# Nanobody variants against a helix-and-loop site on 3-dehydroquinate dehydratase

This site on 3-dehydroquinate dehydratase poses a problem of mixed chemistry. Where its helices run into loops, alanines and glycines leave the backbone exposed, and nonpolar side chains lie close to both acids and bases. A binder has to cover this surface without stranding polar groups away from water.

Target sequence: MLGYVTGLGRGEVDSVMREVAQRLRAEGLPLAGAVQHNIETGPSTKCHMDLEVLSGTDVVRISQDLGALSRGCRLDPQGLERVVGLVSAGLDKGAALLLVNKFGKQELDGRGFRPVIAEALGAGVPVLVAVNQSNLEGFLAFAEELAEPLPTDVEAVTDWCRARIGEAAAA

Starting nanobody (VHH, 117 residues): QWQLVESGGGLVQAGGSLRLSCTASGFTFSDYNFGWYRQTAGNEREWVAFISYRGGAFYADSVKGRFTISRDNAKNTVYLQMNSLKPEDTAVYYCAAREWGRRKASWGQGTPVTVSS

Predicted starting complex, target first:
């Protein structure tokens, strides 16, 4: 049970994923995974990417600060690796759903969240993944027939998650 | 020792109502999530309704608007109120308890429901 949300716009998918996570946690469902916050520091300047770990209270910066002359966001692989470790630990404690924001370049290369997604699917834990359009082809090659596209809509995605969580207990 | 016992099943005419109960013993009821499932002969178990330990309730599309899951932590009991029953609701209904630290649900014995036309 693997669903994905795609988008071309900056932050649109991130916002949907955050709201879905908020609603499910408010209902008392234990989540594993992470949601992303992108923080712009001003026009023509660098941004910050933070991941909020859903199984606890950790927020981890996964962007590099390359100084005042640099532009845009660069991934900090050590920051991402730290998040993956926290997410994996949360999944091992038991989760109703794994939520991954997002499947990106590291995951295309077999790193980042990719092994955790495989672990969750093998354990019968439903997985919701955010995928930027530029990475969609590689994601679909990884997911093959398992992947189910979802609309970029908070209500539809939340309903999908609730149904998959209910069905997973039947196993 | 730990146990789930379903009750309240029976024969009812289409359009009627039944209330199923699932009473739990031998564990901390308020920490558990619960679900109702149903099964017809020769088919896999179908999810019907779910209630979290915090009371969040969700339903399969086939029963939305007709069935209501609830819990009474003081009585260690989960309920399924089934209204506007249809012949296709005929099944054995099972209660299941899920603690997310455990990979497998714990199941009751089932209570049969027959809806006649």
């Amino acid at each position: 049970m693997l669903g994905y949300v795609t988008g071309l716009g900056r932050g649109e998918v991130d916002s949907v994923m955050r709201e879905v996570a908020q609603r499910l946690r408010a209902e008392g469902l234990p989540l594993a995974g992470a949601v992303q916050h992108n923080i712009e520091t001003g026009p023509s300047t660098k941004c910050h990417m933070d991941l909020e770990v859903l199984s606890g209270t950790d927020v981890v910066r996964i962007s590099q600060d390359l100084g005042a002359l640099s532009r845009g966001c660069r991934l900090d692989p050590q920051g991402l690796e730290r998040v993956v470790g926290l997410v994996s630990a949360g999944l091992d404690k038991g989760a109703a759903l794994l939520l991954v924001n997002k499947f990106g370049k590291q995951e295309l290369d077999g790193r980042g969240f990719r092994p955790v997604i495989a672990e969750a699917l093998g354990a019968g834990v439903p997985v919701l993944v955010a995928v930027n359009q530029s990475n969609l082809e590689g994601f679909l090659a990884f997911a093959e027939e398992l992947a189910e596209p979802l609309p970029t809509d908070v209500e539809a995605v939340t309903d999908w998650c609730r149904a998959r969580i209910g069905e997973a207990a039947a196993a | 020792q730990w146990q789930l016992v379903e009750s309240g099943g029976g024969l009812v005419q289409a359009g009627g109502s039944l209330r199923l109960s699932c009473t739990a013993s031998g564990f901390t009821f308020s920490d558990y999530n619960f679900g109702w499932y149903r099964q017809t002969a020769g088919n896999e178990r179908e999810w019907v309704a779910f209630i979290s330990y915090r009371g969040g309730a969700f339903y399969a599309d086939s029963v939305k608007g007709r069935f209501t899951i609830s819990r009474d932590n003081a009585k260690n009991t989960v309920y399924l109120q089934m209204n506007s029953l249809k012949p296709e609701d005929t099944a054995v209904y099972y209660c299941a308890a899920r603690e997310w630290g455990r990979r497998k649900a714990s199941w009751g014995q089932g209570t049969p429901v027959t809806v006649s036309s």

The structures and every effect on binding described here are computed, not measured. Numbering runs sequentially along each chain and follows no antibody scheme. Each mutant is made from, and compared with, the working design: the best so far, initially the starting nanobody.

## Aspartate in place of Ser52

With aspartate in place of Ser52, the nanobody is predicted to bind worse. This CDR2 serine hydrogen-bonds to the backbone of target Glu27, whereas the mutant cannot be placed reliably. An acid may be unwelcome so near that glutamate, and serine stays.

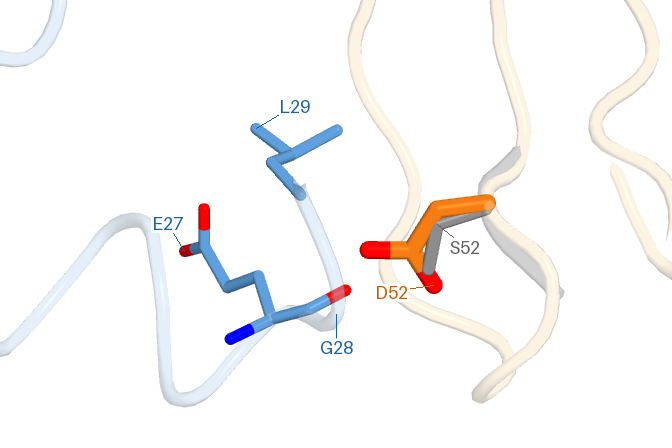
Aspartate (orange) in place of Ser52 (gray), overlaid on the earlier pose, with target Glu27, Gly28 and Leu29 in blue. Dashes in these pictures mark polar contacts in a single prediction; a bond that most other predictions lack is treated as absent in the text.

## Tyrosine in place of Arg103

Tyrosine in place of Arg103 is computed to be unfavorable. The CDR3 arginine only grazes target Leu91, Asp92 and Gly94, and the mutant's position is uncertain. Losing a positive charge near that aspartate could account for the result.

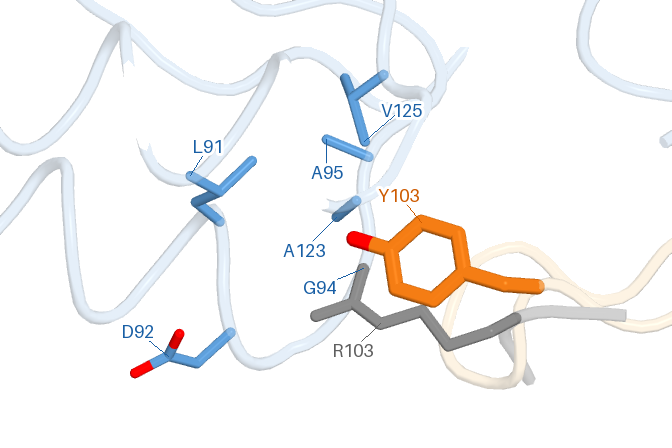
Tyrosine in place of Arg103, near target Leu91, Asp92, Gly94 and Val125.

## Glutamate in place of Ser52

Predicted binding is weaker with glutamate in place of Ser52. No dependable complex emerges to show what becomes of the hydrogen bond to target Glu27. Like aspartate, glutamate adds bulk and negative charge while removing the hydroxyl, so its longer reach apparently offers no remedy.

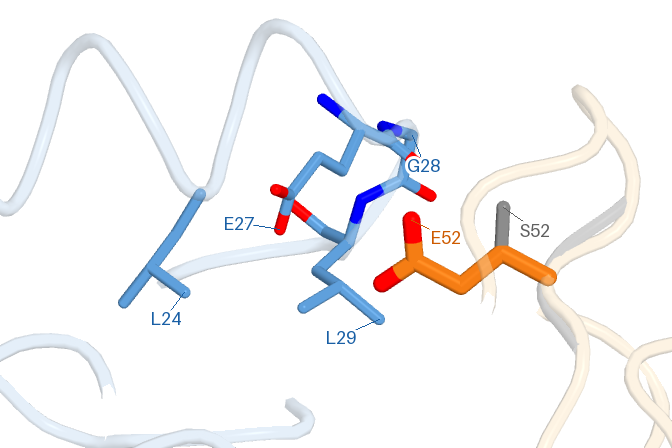
Glutamate in place of Ser52, overlaid on the earlier pose beside target Glu27, Gly28 and Leu29.

## Leucine in place of Trp100

Leucine in place of Trp100 is predicted to diminish binding. The CDR3 tryptophan rests against target Pro30, Ala96 and Ile165, bridging three separate stretches of chain. The mutant has no trustworthy placement, perhaps because leucine is too small to span them.

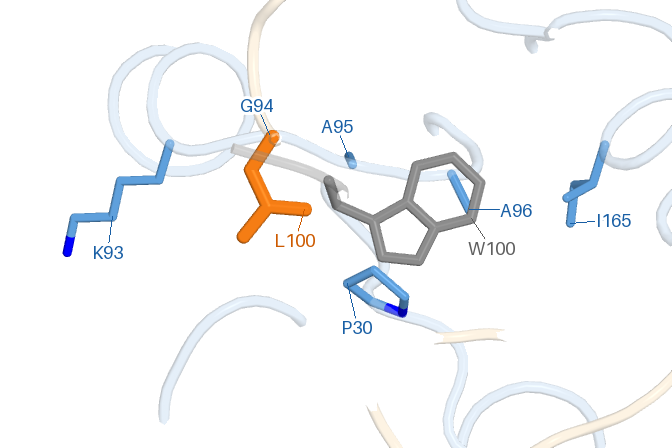
Leucine in place of Trp100, among target residues including Pro30, Ala96 and Ile165.

## Methionine in place of Phe58

The mutant with methionine in place of Phe58 is predicted to bind worse. This CDR2 ring lies against target Glu27, Leu29 and Arg162, and without it the binding geometry is unresolved. A flexible nonpolar chain seems a poor substitute for a flat, rigid face.

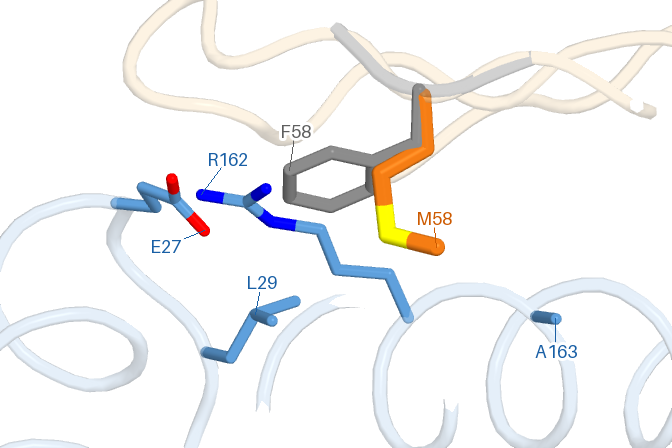
Methionine in place of Phe58, overlaid on the earlier pose with target Glu27, Leu29 and Arg162.

## Tyrosine in place of Arg54

Tyrosine in place of Arg54 weakens predicted binding. The arginine, in CDR2, leans on target Glu27 and Gly28, while the mutant's contacts cannot be assigned. A stiff, neutral ring may suit this acidic helix end less well than a flexible cation.

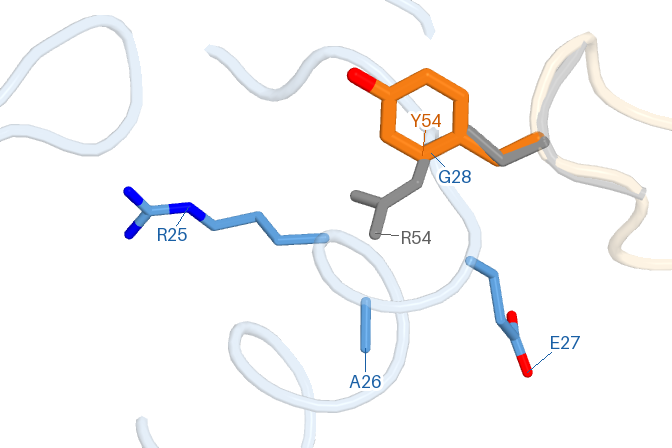
Tyrosine in place of Arg54, overlaid on the earlier pose along target Arg25 to Gly28.

## Glutamate in place of Arg54

Glutamate in place of Arg54 is computed to be unfavorable. The replacement reverses the charge beside target Glu27. Repulsion is a plausible cause, although the modelled complex is too uncertain to confirm it.

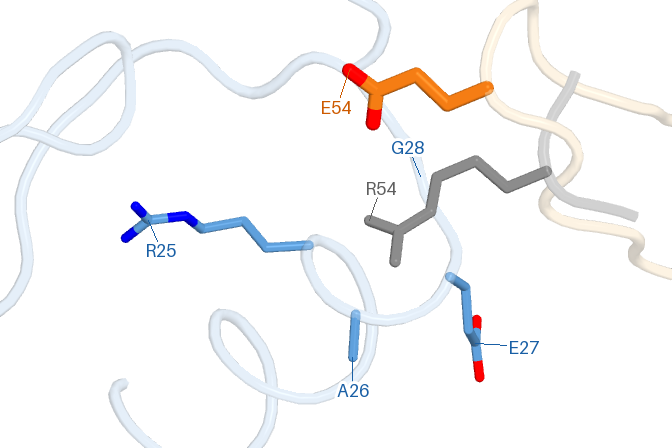
Glutamate in place of Arg54, with target Arg25 to Gly28.

## Glutamine in place of Phe58

Predicted binding is weaker with glutamine in place of Phe58. The mutant finds no convincing orientation. A polar amide would presumably cover target Leu29, and the carbon stems of target Glu27 and Arg162, less effectively than the ring does.

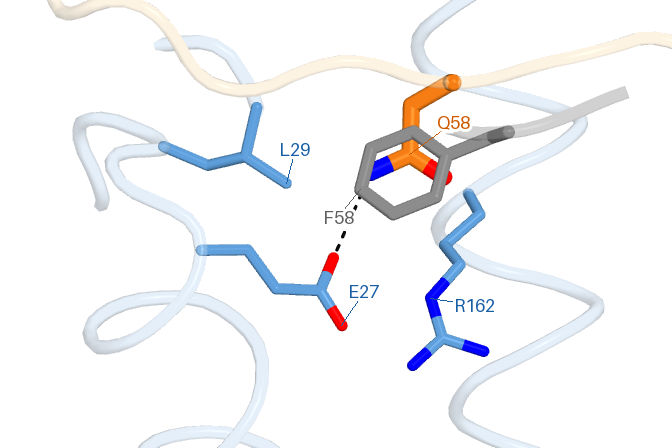
Glutamine in place of Phe58, beside target Glu27, Leu29 and Arg162.

## Leucine in place of Ala105

Leucine in place of Ala105 is predicted to diminish binding. This CDR3 alanine just brushes target Ala169, and the mutant cannot be positioned with confidence. Crowding is possible, but so light a contact explains little.

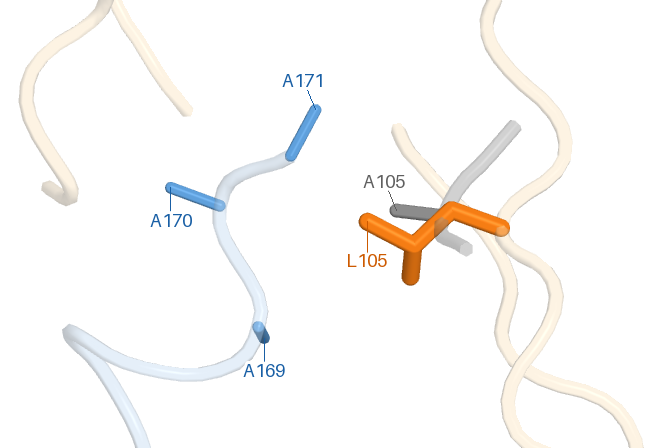
Leucine in place of Ala105, near target Ala169, Ala170 and Ala171.

## Tryptophan in place of Arg54

With tryptophan in place of Arg54, the design is predicted to bind worse. No clear arrangement succeeds the arginine's contacts with target Glu27 and Gly28. As with tyrosine, aromatic surface seems not to compensate for lost charge and flexibility.

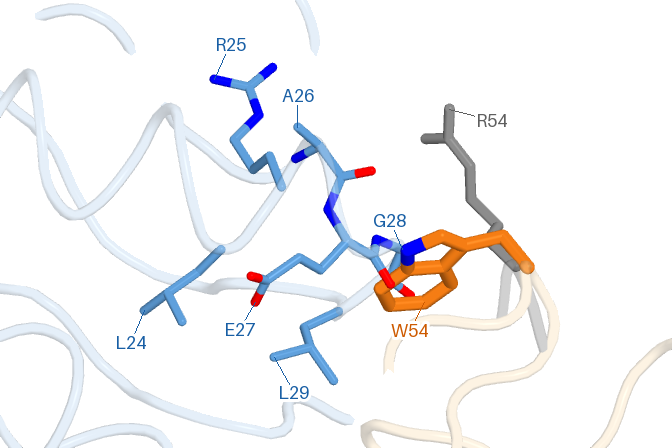
Tryptophan in place of Arg54, overlaid on the earlier pose along target Leu24 to Leu29.

## Asparagine in place of Ser52

Asparagine in place of Ser52 is computed to be unfavorable. The complex is again poorly defined. Since asparagine is neutral, charge alone cannot explain the results at this position, and the backbone of target Glu27 probably suits a compact hydroxyl. The working design is still the starting nanobody.

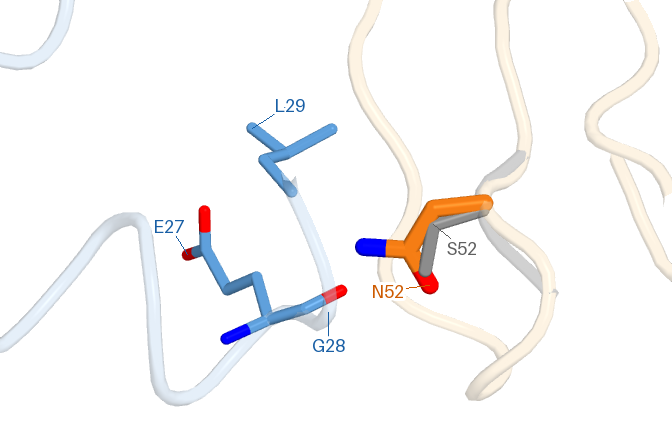
Asparagine in place of Ser52, overlaid on the earlier pose with target Glu27, Gly28 and Leu29.

## Lysine in place of Arg54

The mutant with lysine in place of Arg54 is predicted to bind far better, and it becomes the working design. Arginine meets target Glu27 and Gly28, while lysine keeps only the glycine contact. Elsewhere, binder Arg98 gains a hydrogen bond to the backbone of target Ile165, and framework Trp107 settles against target Ala169.

A slimmer cation may let the whole nanobody seat more closely while retaining the charge that tyrosine, glutamate and tryptophan give up. The local contacts alone do not explain so large a gain.

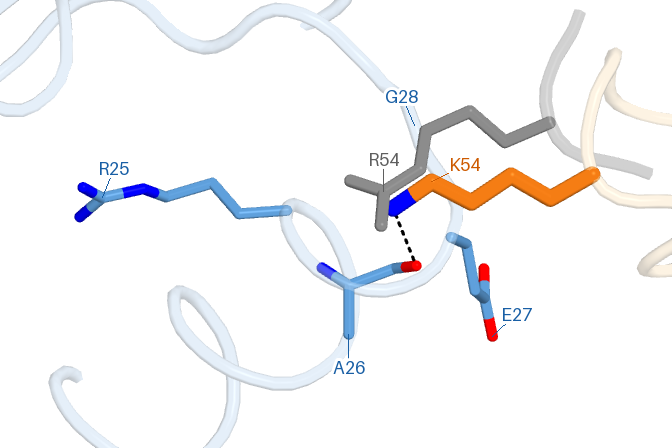
Lysine in place of Arg54, with target Arg25 to Gly28.

## Leucine in place of Trp100, with Lys54 present

In the new working design, leucine in place of Trp100 makes predicted binding far weaker. The indole now covers target Leu29, Pro30, Gly94, Ala95, Ala96 and Ile165, and the mutant lacks a reliable binding mode. Lys54 apparently cannot make up for losing that broad contact.

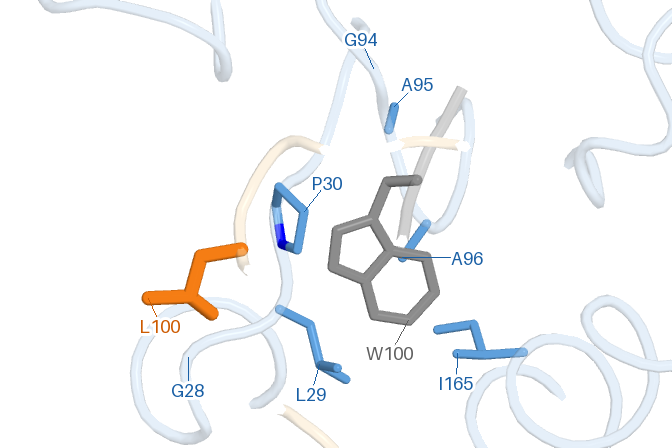
Leucine in place of Trp100, overlaid on the earlier pose near target Pro30, Gly94 to Ala96, and Ile165.

## Serine in place of Arg102

Serine in place of Arg102 is predicted to diminish binding. The CDR3 arginine forms a salt bridge with target Asp92, whereas serine makes no lasting contact. The binder also loses the Arg98 hydrogen bond to target Ile165, the Trp100 contact with target Gly94 and the Trp107 contact with target Ala169. The salt bridge may therefore help position the whole loop, and arginine stays.

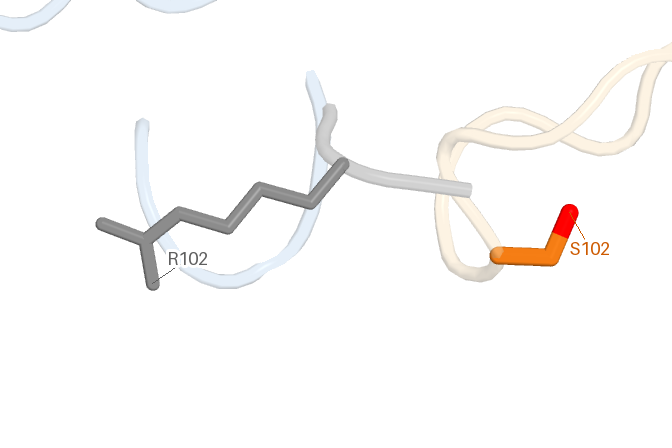
Serine in place of Arg102, with the old binder overlaid on the new pose and no target residue near enough to draw.

## Isoleucine in place of Trp100

Isoleucine in place of Trp100 is computed to be strongly unfavorable. Without the indole over target Pro30, Ala96, Ile165 and their neighbors, the nanobody's placement becomes doubtful. Both aliphatic replacements suggest that this patch needs a broad ring as well as nonpolar character.

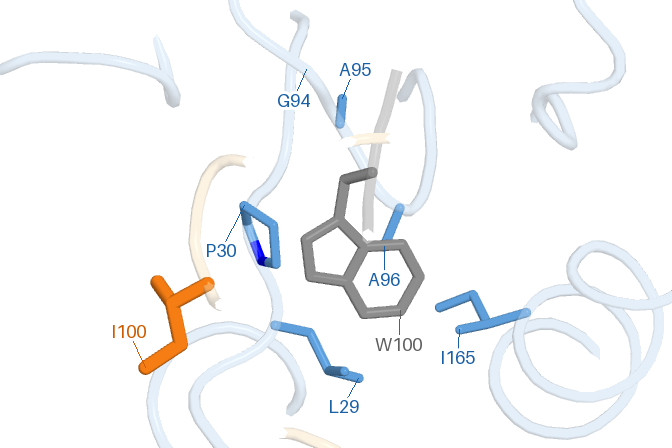
Isoleucine in place of Trp100, overlaid on the earlier pose near target Pro30, Ala96 and Ile165.

## Aspartate in place of Asn33

Aspartate in place of Asn33 is predicted to boost binding, and it joins Lys54 in the working design. The CDR1 asparagine has no consistent target contact, and aspartate merely skims target Leu29. The replacement adds a charge with little change in shape, but the contacts do not reveal why that helps.

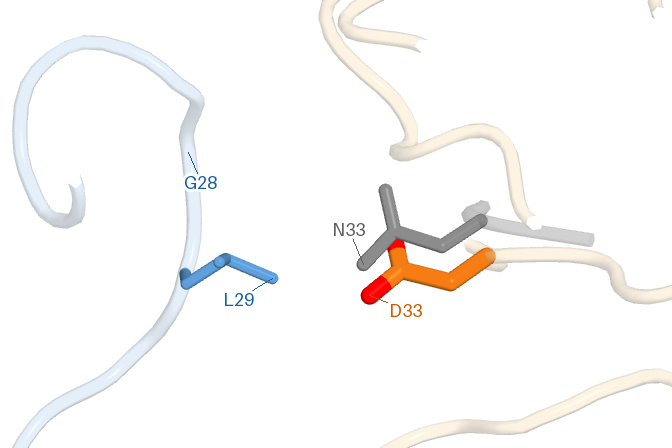
Aspartate in place of Asn33, near target Gly28 and Leu29.

## Alanine in place of Gly56

Predicted binding is stronger with alanine in place of Gly56, so this replacement is carried forward too. The CDR2 glycine makes no regular contact, whereas alanine sits against target Glu27. Its methyl group probably fills a small gap and may also stiffen the loop.

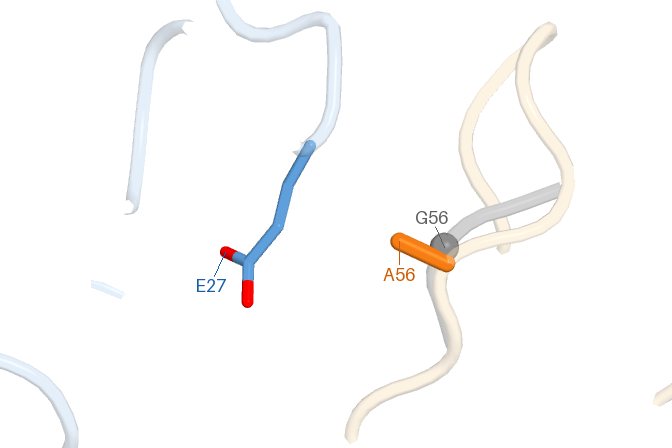
Alanine in place of Gly56, beside target Glu27.

## Aspartate in place of Phe58

With aspartate in place of Phe58, the nanobody is predicted to bind far worse. The ring's contacts with target Glu27, Leu29 and Arg162 give way to an ill-defined complex. Any attraction to the arginine is probably outweighed by lost nonpolar cover and an acid next to the glutamate. Phenylalanine stays.

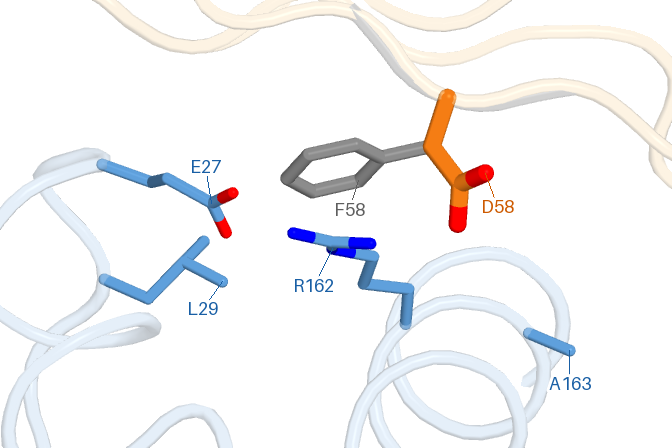
Aspartate in place of Phe58, overlaid on the earlier pose with target Glu27, Leu29 and Arg162.

## The design with Asp33, Lys54 and Ala56

The best design of the series has aspartate in place of Asn33, lysine in place of Arg54 and alanine in place of Gly56. It is predicted to bind far better than the starting nanobody, and its interface is modelled with confidence.

Final sequence: QWQLVESGGGLVQAGGSLRLSCTASGFTFSDYDFGWYRQTAGNEREWVAFISYKGAAFYADSVKGRFTISRDNAKNTVYLQMNSLKPEDTAVYYCAAREWGRRKASWGQGTPVTVSS

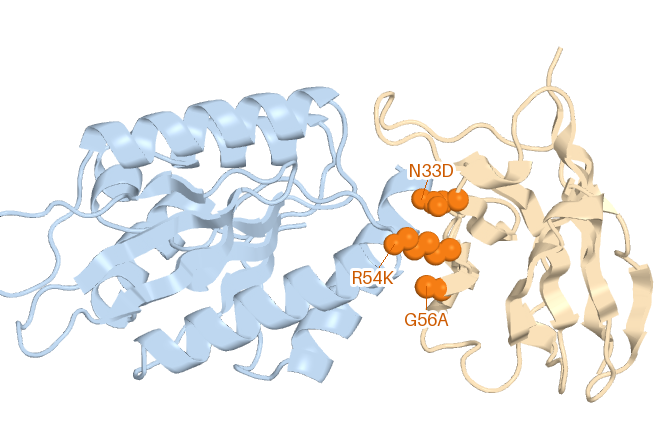
The whole final complex, with the target pale blue, the binder pale orange and the side chains that differ from the start as orange spheres.

## What this target wants from a binder

The predictions favor aromatic rings over the nonpolar patches. Binder Trp100 spans target Pro30, Gly94 to Ala96, and Ile165, while binder Phe58 covers target Glu27, Leu29 and Arg162.

Around target Glu27 and Gly28, they favor closely sized CDR2 side chains: serine at 52 for its backbone hydrogen bond, a methyl group at 56, and lysine at 54, which touches both residues in the final model. Aspartate is preferred to asparagine at binder position 33, for unclear reasons.

Arginine is favored at CDR3 positions 102 and 103. The first pairs with target Asp92 in an intermediate design, and the second hydrogen-bonds to the backbone of target Leu91 in the final one. Binder Tyr37 and Arg98 bond to the backbone of the target's last helix, Trp47 and Trp107 lie along that helix, and Phe50 and Tyr53 meet target Leu29 and Gly28, respectively. No mutant tests these six positions.

The replacements to avoid, by these predictions, are acids or asparagine at binder position 52, aromatic rings or glutamate at 54, and nonaromatic residues at 58 or 100, along with serine at 102, tyrosine at 103 and leucine at 105.